The target is the probable molybdenum cofactor guanylyltransferase of Opitutus terrae: MSANASALAGAVLAGGESRRMGRDKARLRLRGETLAQRQVRVLREAGAEPVVIVRRAEQRMSVRAVEQVCDEFVGAGPLAGVQAALKAAAAAGARWIAVLAVDMPAIEAAWFGDLRRACRKGKGAVVRHADGFEPLAAIYPINALATAERRLRRGERSMQRFVAALVRQRKMRVVALPEEERWRVANWNRPEDRDRERRKHA

The starting design is a minibinder of 92 residues: MSKKLLKLLSKFDISNFKSDASVDKYLTDADEEAEKLKKENKKSKKAQDVAEGAYKALDFLEDHVEYNKLGEHDELDKELKAMAVDIIKAMQ

This is the structural model for those sequences.
């Protein structure tokens, strides 16, 4: 079976509890786009199809022409979002899902291009650096769904331990991230964080 | 009360797993039986404790198994069999 763009789905993880300037961070704008819109575009540019937004049920979002799904495991943090993403990707017939958190504005399509080249049948790809994995800017194989659901049912929430389990199960390839490239995964928590990251890499 | 969970725990031997899929199937089957036990016996503290014990054993297996070395886990196998004995006693 051919490995092409239709084999890779995408999900923007927008369900974090995060507000800045009295607004949901996913709705903040950068260059005429909301952060959510930006991340959808990044995933599409990386070849992901279809791309969904994963959100909390109570979260209000208006992103036209993009399917939205809600966490099934309410209040279980990012792993619940990854489980919802995996389930949607499986239903769409994909073999991998590229996940991208809304608050990582320095990630570009090339990031997922690098990860996609590391993927194999039944294996996704995740970056590791000195502080651990980057699980919210990663590609997961569909066979990760069972592991996510087992851990969620048991009350396990840790993304680091989830990725570690997938690595032990030979479901993930690990890609090292050089320290000088750490800016690529910076979270965007305040306007000054955004400005600082722009100056570093403009 | 859960004969399927008891059978799964009693037959545990990590050297019998021949593939990644066989470990995943075991974990899934045992997890589903533990969850069924818990759901069907919401008012039984004994059943809740048994299910929780099973979850802990399954977490331990999932966290320590190296799929490419399935026949080389003597210490893991010993610990899981001991946990299984404790769970089986609790089912009595």
């Amino acid at each position: 079976m051919s490995a092409n763009a239709s084999a890779l789905a995408g999900a923007v993880l927008a369900g974090g509890e995060s507000r800045r300037m009295g607004r949901d961070k996913a709705r903040l704008r950068l260059r005429g786009e909301t952060l959510a819109q930006r991340q959808v575009r990044v995933l599409r540019e990386a070849g992901a199809e279809p791309v969904v937004i994963v959100r909390r049920a109570e979260q209000r979002m208006s992103v036209r022409a993009v399917e939205q799904v809600c966490d099934e495991f309410v209040g279980a943090g990012p792993l619940a979002g990854v489980q919802a993403a995996l389930k949607a990707a499986a239903a769409a017939g994909a073999r991998w899902i590229a996940v991208l958190a809304v608050d990582m504005p320095a990630i570009e399509a090339a990031w997922f291009g690098d990860l996609r080249r590391a993927c194999r049948k039944g294996k996704g790809a995740v970056v590791r650096h000195a502080d651990g994995f980057e699980p919210l800017a990663a590609i997961y194989p569909i066979n990760a769904l069972a592991t996510a659901e087992r851990r969620l049912r048991r009350g396990e929430r840790s993304m680091q331990r989830f990725v570690a389990a997938l690595v032990r199960q030979r479901k993930m390839r690990v890609v090292a991230l050089p320290e000088e490239e750490r800016w690529r995964v910076a979270n965007w928590n305040r306007p000054e964080d955004r400005d600082r990251e722009r100056r570093k890499h403009a | 009360m859960s004969k399927k969970l008891l059978k799964l725990l009693s037959k545990f031997d990590i050297s019998n797993f021949k593939s990644d899929a066989s470990v995943d199937k075991y974990l899934t089957d045992a997890d589903e039986e533990a969850e069924k036990l818990k759901k069907e016996n919401k008012k039984s503290k004994k059943a809740q404790d048994v299910a929780e014990g099973a979850y802990k054993a399954l977490d331990f297996l999932e966290d320590h198994v190296e799929y490419n070395k399935l026949g080389e886990h003597d210490e893991l196998d010993k610990e899981l069999k001991a946990m299984a004995v404790d769970i089986i006693k609790a089912m009595q």

The site is a largely helical surface rich in positive charge. Target residues Arg150, Arg151, Arg153 and Arg154 lie along one helix, followed by Glu156 in a loop. Arg161, Arg168 and Gln169 are also helical, and Arg170 and Lys171 occupy the loop beyond. All three-digit positions below belong to the target, and all two-digit positions to the binder.

Structures and effects alike are computed, with mutants judged by interface scores rather than by experiment. Each mutant is compared with the working design, the best sequence so far. Initially this is the starting design, which has no reliable placement on the target.

## Mutant 1: positions 62 and 63

Glu62 to Ser and Asp63 to Gln, both in binder helix 3, leave predicted binding unchanged and poor. The mutations remove two negative charges, an unpromising change for a basic site, but neither sequence docks reliably enough for contacts to be compared. The starting design is retained.

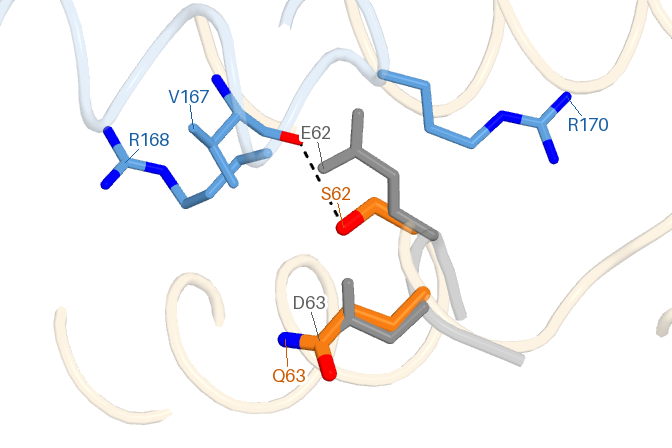
Glu62 to Ser and Asp63 to Gln, with the old binder overlaid on the new pose, old side chains gray, new ones orange, and target Val167, Arg168 and Arg170 blue. In every panel, a dashed line is a polar contact in that particular model; some don't hold up in repeat predictions, and the text doesn't count them.

## Mutant 2: positions 55 and 67

Tyr55 to Lys in helix 3, with Tyr67 to Phe in the following loop, is predicted to be neutral. One mutation replaces a ring with a positive charge, and the other removes a hydroxyl. The binder still lacks a dependable position, and neither is kept.

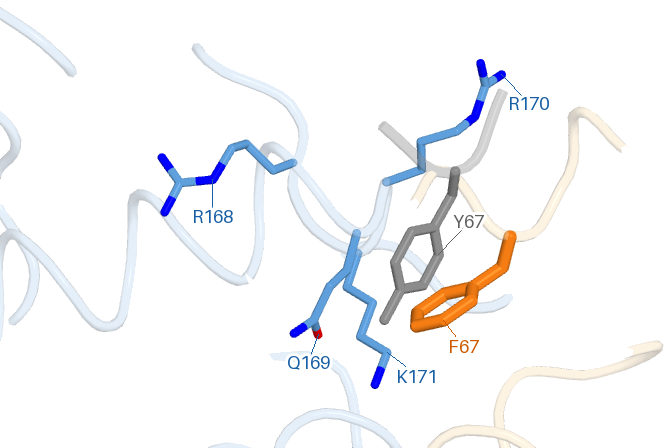
Tyr67 to Phe, with target Arg168, Gln169, Arg170 and Lys171.

## Mutant 3: positions 58, 67 and 68

Leu58 to Glu in helix 3, combined with Tyr67 to His and Asn68 to Ile in the loop, comes out level with the start in the prediction. An extra acid might be expected to suit the arginines, but this combination yields no credible complex and is set aside.

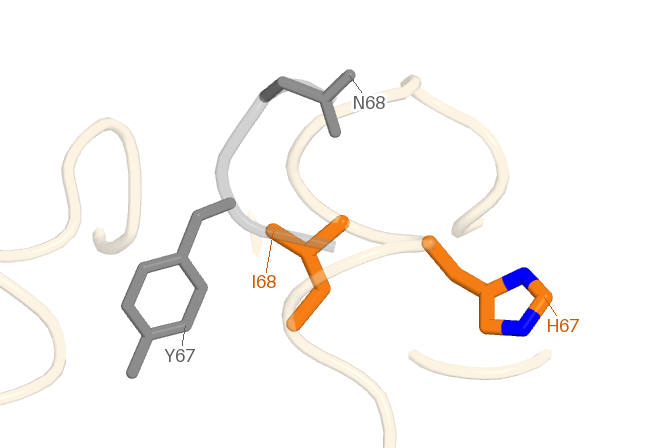
Tyr67 to His and Asn68 to Ile, with the old binder overlaid on the new pose.

## Mutant 4: position 65

Val65 to Ile, in the loop after helix 3, is far superior by the score. The binder now takes a defined position, yet Ile65 only grazes target Arg168, so its contacts do not explain the gain. The added methylene group may act indirectly, through the shape of the loop. This mutant becomes the working design.

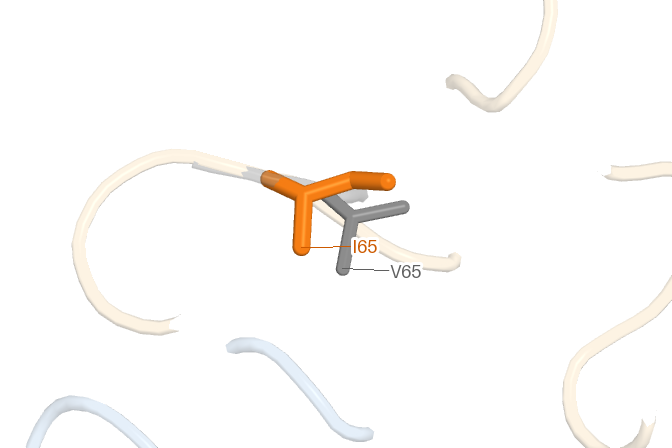
Val65 to Ile, with no target residue near enough to be drawn.

## Mutant 5: positions 27, 63 and 65

With Leu27 to Gln, Asp63 to Gln and Ile65 to Leu, predicted binding is greatly reduced. In the working design, Leu27 of helix 2 rests against Arg150, while Asp63 forms salt bridges with Arg151, Arg161 and Arg168. The mutant gives up a nonpolar surface and a charge, reshapes residue 65, and has no reliable placement. Blame cannot be assigned to any one mutation, and all three are discarded.

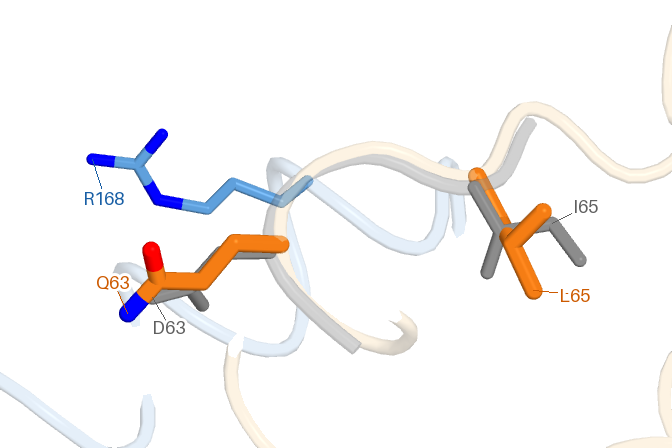
Asp63 to Gln and Ile65 to Leu near target Arg168, with the old binder overlaid on the new pose.

## Mutant 6: position 63

Asp63 to Glu is predicted to be strongly deleterious. Besides its salt bridges, Asp63 makes a backbone hydrogen bond to Arg168. Glutamate preserves the charge but extends the side chain by one carbon, and the docking becomes uncertain. This cluster of arginines appears to require a carboxylate at a particular distance from the helix, so Asp63 stays.

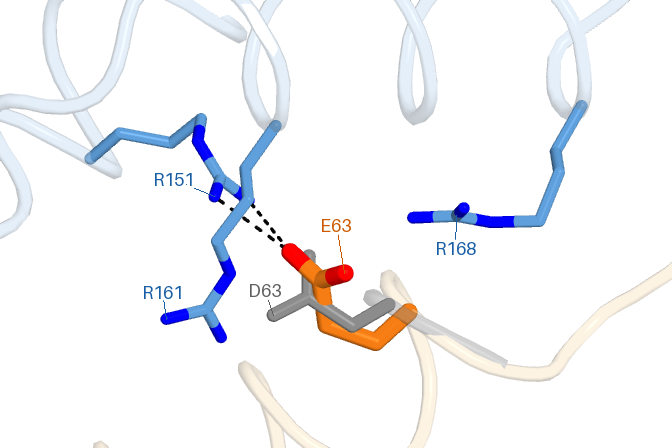
Asp63 to Glu, with target Arg151, Arg161 and Arg168.

## Mutant 7: position 64

His64 to Asn, at the end of helix 3, leaves predicted binding essentially unchanged. Either side chain only brushes Arg168. Elsewhere, Asp24 gains a salt bridge to Arg150 and Asp59 no longer sits close to Glu156, but Glu66 loses its packing and Tyr67 its backbone hydrogen bond with Arg168. These shifts may offset one another. His64 is retained.

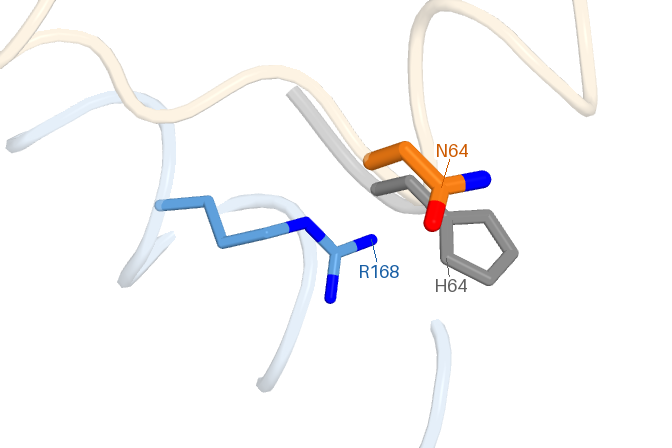
His64 to Asn, beside target Arg168.

## Mutant 8: position 68

Asn68 to Val comes out far behind in the prediction. This loop asparagine makes only marginal contact with Arg170, yet the mutant cannot be placed with confidence. So slight a contact does not account for the loss. Valine, being nonpolar and branched near the backbone, may be a poor fit for the loop's conformation or surroundings. The mutation is rejected.

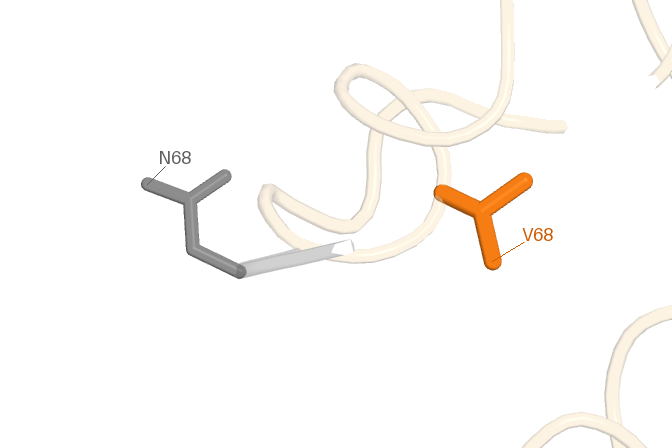
Asn68 to Val, with the old binder overlaid on the new pose.

## Mutant 9: positions 55, 58 and 67

The combination of Tyr55 to Gln, Leu58 to Gln and Tyr67 to Thr is far inferior by the score. In the working design, Tyr55 lies against Arg154, which Leu58 touches lightly. Tyr67 covers Arg168 and Gln169 and shares a main-chain hydrogen bond with Arg168.

Aromatic rings offer broad surfaces to arginine, and their removal could explain why no dependable complex remains. The individual effects are unresolved, and none of the mutations is kept.

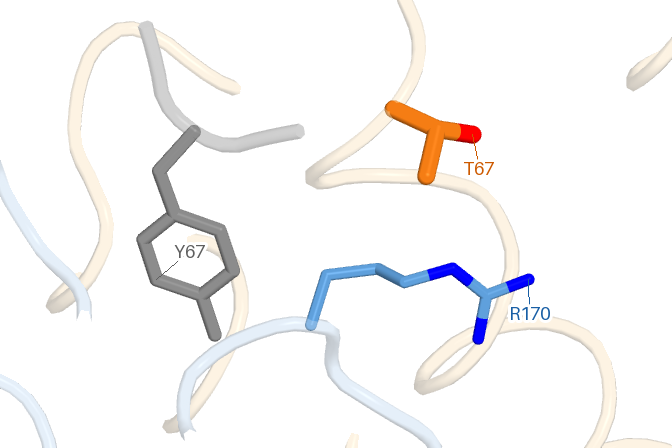
Tyr67 to Thr near target Arg170, with the old binder overlaid on the new pose.

## Mutant 10: position 55

Tyr55 to Phe is predicted to be neutral. Phenylalanine lies against Arg154 as tyrosine does, suggesting that the hydroxyl is dispensable. Leu58 now packs against Arg154 and Glu62 against Arg151, while Glu35 loses its packing with Arg153. With no clear advantage to the change, the working design keeps Tyr55.

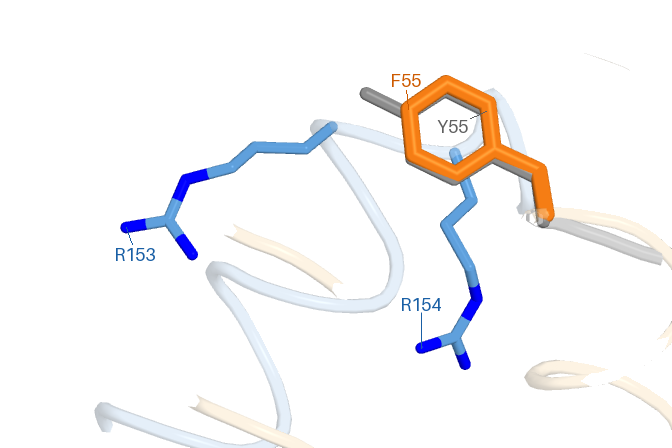
Tyr55 to Phe, with target Arg153 and Arg154.

## Mutant 11: position 59

Asp59 to Trp, in helix 3, sharply reduces predicted binding. Asp59 has mixed surroundings, since it contacts and forms a salt bridge with Arg154 but also lies near the like charge of Glu156. Tryptophan removes both attraction and repulsion and adds considerable bulk. The binder loses its defined position, plausibly through crowding, and the mutation is dropped.

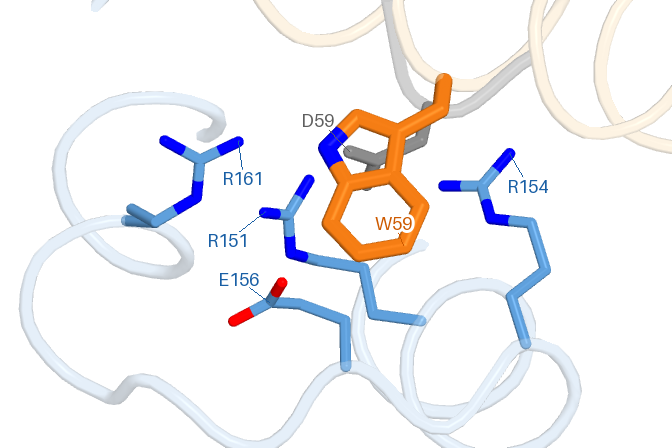
Asp59 to Trp, with target Arg151, Arg154, Glu156 and Arg161.

## Mutant 12: positions 24 and 55

Asp24 to Glu in helix 2, together with Tyr55 to Phe, comes out far ahead in the prediction. Asp24 pairs only with Lys171, whereas the longer Glu24 bridges both Lys171 and Arg150. Phe55 maintains the packing against Arg154, and Leu58 joins it.

Because Tyr55 to Phe alone is neutral, the gain probably arises from Glu24. The same lengthening that is unfavorable at position 63 here brings another partner within reach. Both mutations enter the working design.

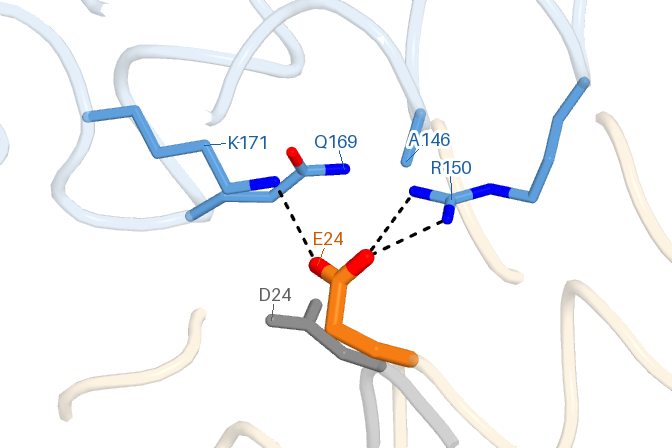
Asp24 to Glu, with target Ala146, Arg150, Gln169 and Lys171.

## Mutant 13: positions 31, 59 and 66

With Asp31 to Thr in helix 2, Asp59 to Thr in helix 3 and Glu66 to Asp in the loop, predicted binding is improved. Each threonine makes a hydrogen bond to Arg154 in place of a salt bridge. Thr31 preserves the packing against Arg150 and Arg154, and the uncharged Thr59 rests against Glu156, which may relieve repulsion. The shorter Asp66 largely withdraws from Arg168.

Nearby, Asn68 and the backbone of Tyr67 gain hydrogen bonds to Arg170. Asp63 pairs with Arg161 but no longer with Arg168, and Glu62 loses a backbone hydrogen bond to Arg168. No single mutation can be credited, and all three are carried forward.

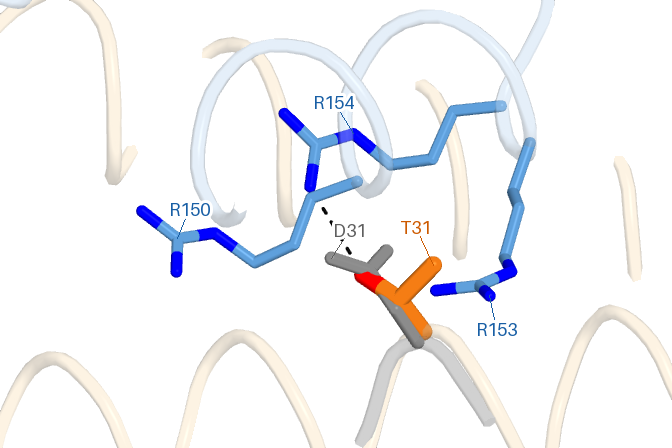
Asp31 to Thr, with target Arg150, Arg153 and Arg154.

## Mutant 14: positions 55 and 67

Phe55 to Trp with Tyr67 to Val is predicted to be strongly deleterious. The binder docks differently. Residue 55 leaves Arg154, lies against Gln169 and Arg170, and forms a hydrogen bond to the backbone of Arg168. It thus occupies the patch formerly held by Tyr67, while Val67 makes no persistent contact. Either the enlarged ring or the missing one could drive the rearrangement, and neither mutation is kept.

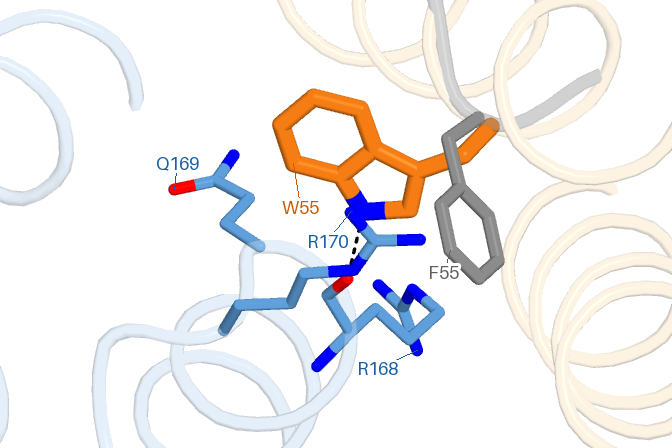
Phe55 to Trp near target Arg168, Gln169 and Arg170, with the old binder overlaid on the new pose.

## Mutant 15: positions 64 and 73

His64 to Asn with His73 to Gln is about equal to the working design by the score. Residue 64 again only skims Arg168, and loop residue 73 has no lasting target contact in either form. Thr31 and Glu32 gain contacts with Arg153, and Ile65 gains a backbone hydrogen bond to Arg168. However, Tyr67 loses its own bond to Arg168, and both Tyr67 and Asn68 lose packing against Arg170. The working design is unchanged.

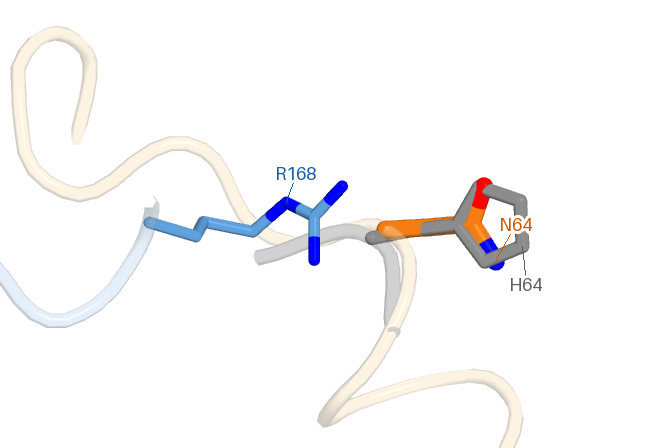
His64 to Asn, shown with target Arg168.

## Mutant 16: positions 61, 65 and 68

Leu61 to Phe, Ile65 to Val and Asn68 to Asp are together predicted to be neutral. Residue 61, in helix 3, makes no sustained target contact before or after. Asp68 gains a salt bridge to Arg170 and Glu32 gains one to Arg153, while Tyr67 loses packing against Arg168.

Val65 grazes Arg168 just as isoleucine does. Its tolerance here suggests that the advantage of Ile65 in mutant 4 depends on the surrounding sequence. These mutations are not adopted.

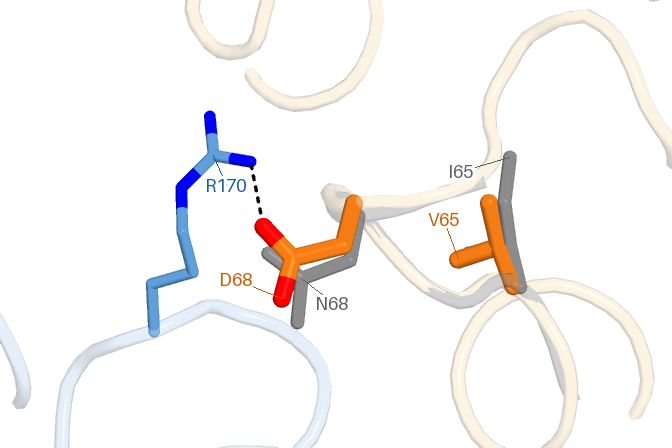
Asn68 to Asp and Ile65 to Val, with target Arg170.

## The resulting design

Mutant 13 is the best design overall and is far superior to the start by the score. It carries Asp24 to Glu, Asp31 to Thr, Tyr55 to Phe, Asp59 to Thr, Val65 to Ile and Glu66 to Asp.

Its sequence is: MSKKLLKLLSKFDISNFKSDASVEKYLTDATEEAEKLKKENKKSKKAQDVAEGAFKALTFLEDHIDYNKLGEHDELDKELKAMAVDIIKAMQ

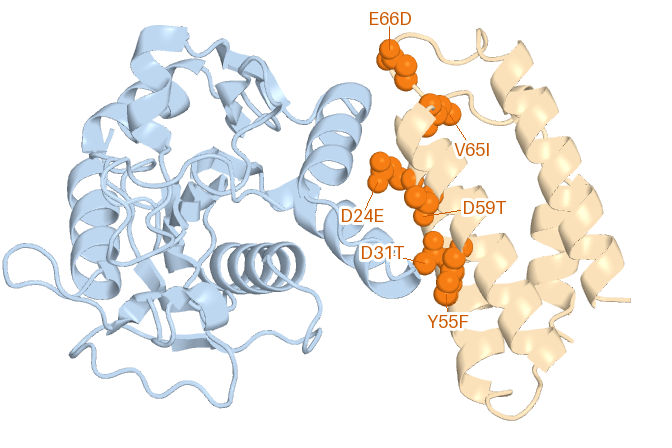
The final complex, with the target pale blue, the binder pale orange, and side chains that differ from the start as orange spheres.

The predictions favor acids placed to match the reach of the target's basic side chains. On helix 2, Asp20 pairs with Arg170, Glu24 with Arg150 and Lys171, and Glu35 with Arg153. On helix 3, Glu62 engages Arg150, Arg151 and Arg154, while Asp63 engages Arg151 and Arg161. Length matters, with glutamate preferred at 24 and aspartate at 63.

Uncharged residues complete the modelled interface. Leu27 and Thr28 meet Arg150, while Leu58 and a ring at 55, either phenylalanine or tyrosine, lie against Arg154. Small polar threonines at 31 and 59 supply hydrogen bonds to that same arginine. In the loop, Tyr67 spans Arg168 to Arg170, and position 68 accommodates asparagine or, in the combination tested, aspartate.

The predictions disfavor lengthening Asp63, placing a bulky tryptophan at 59 or putting valine at 68. They also disfavor the combinations that replace the ring at 55 while exchanging Tyr67 for a small side chain.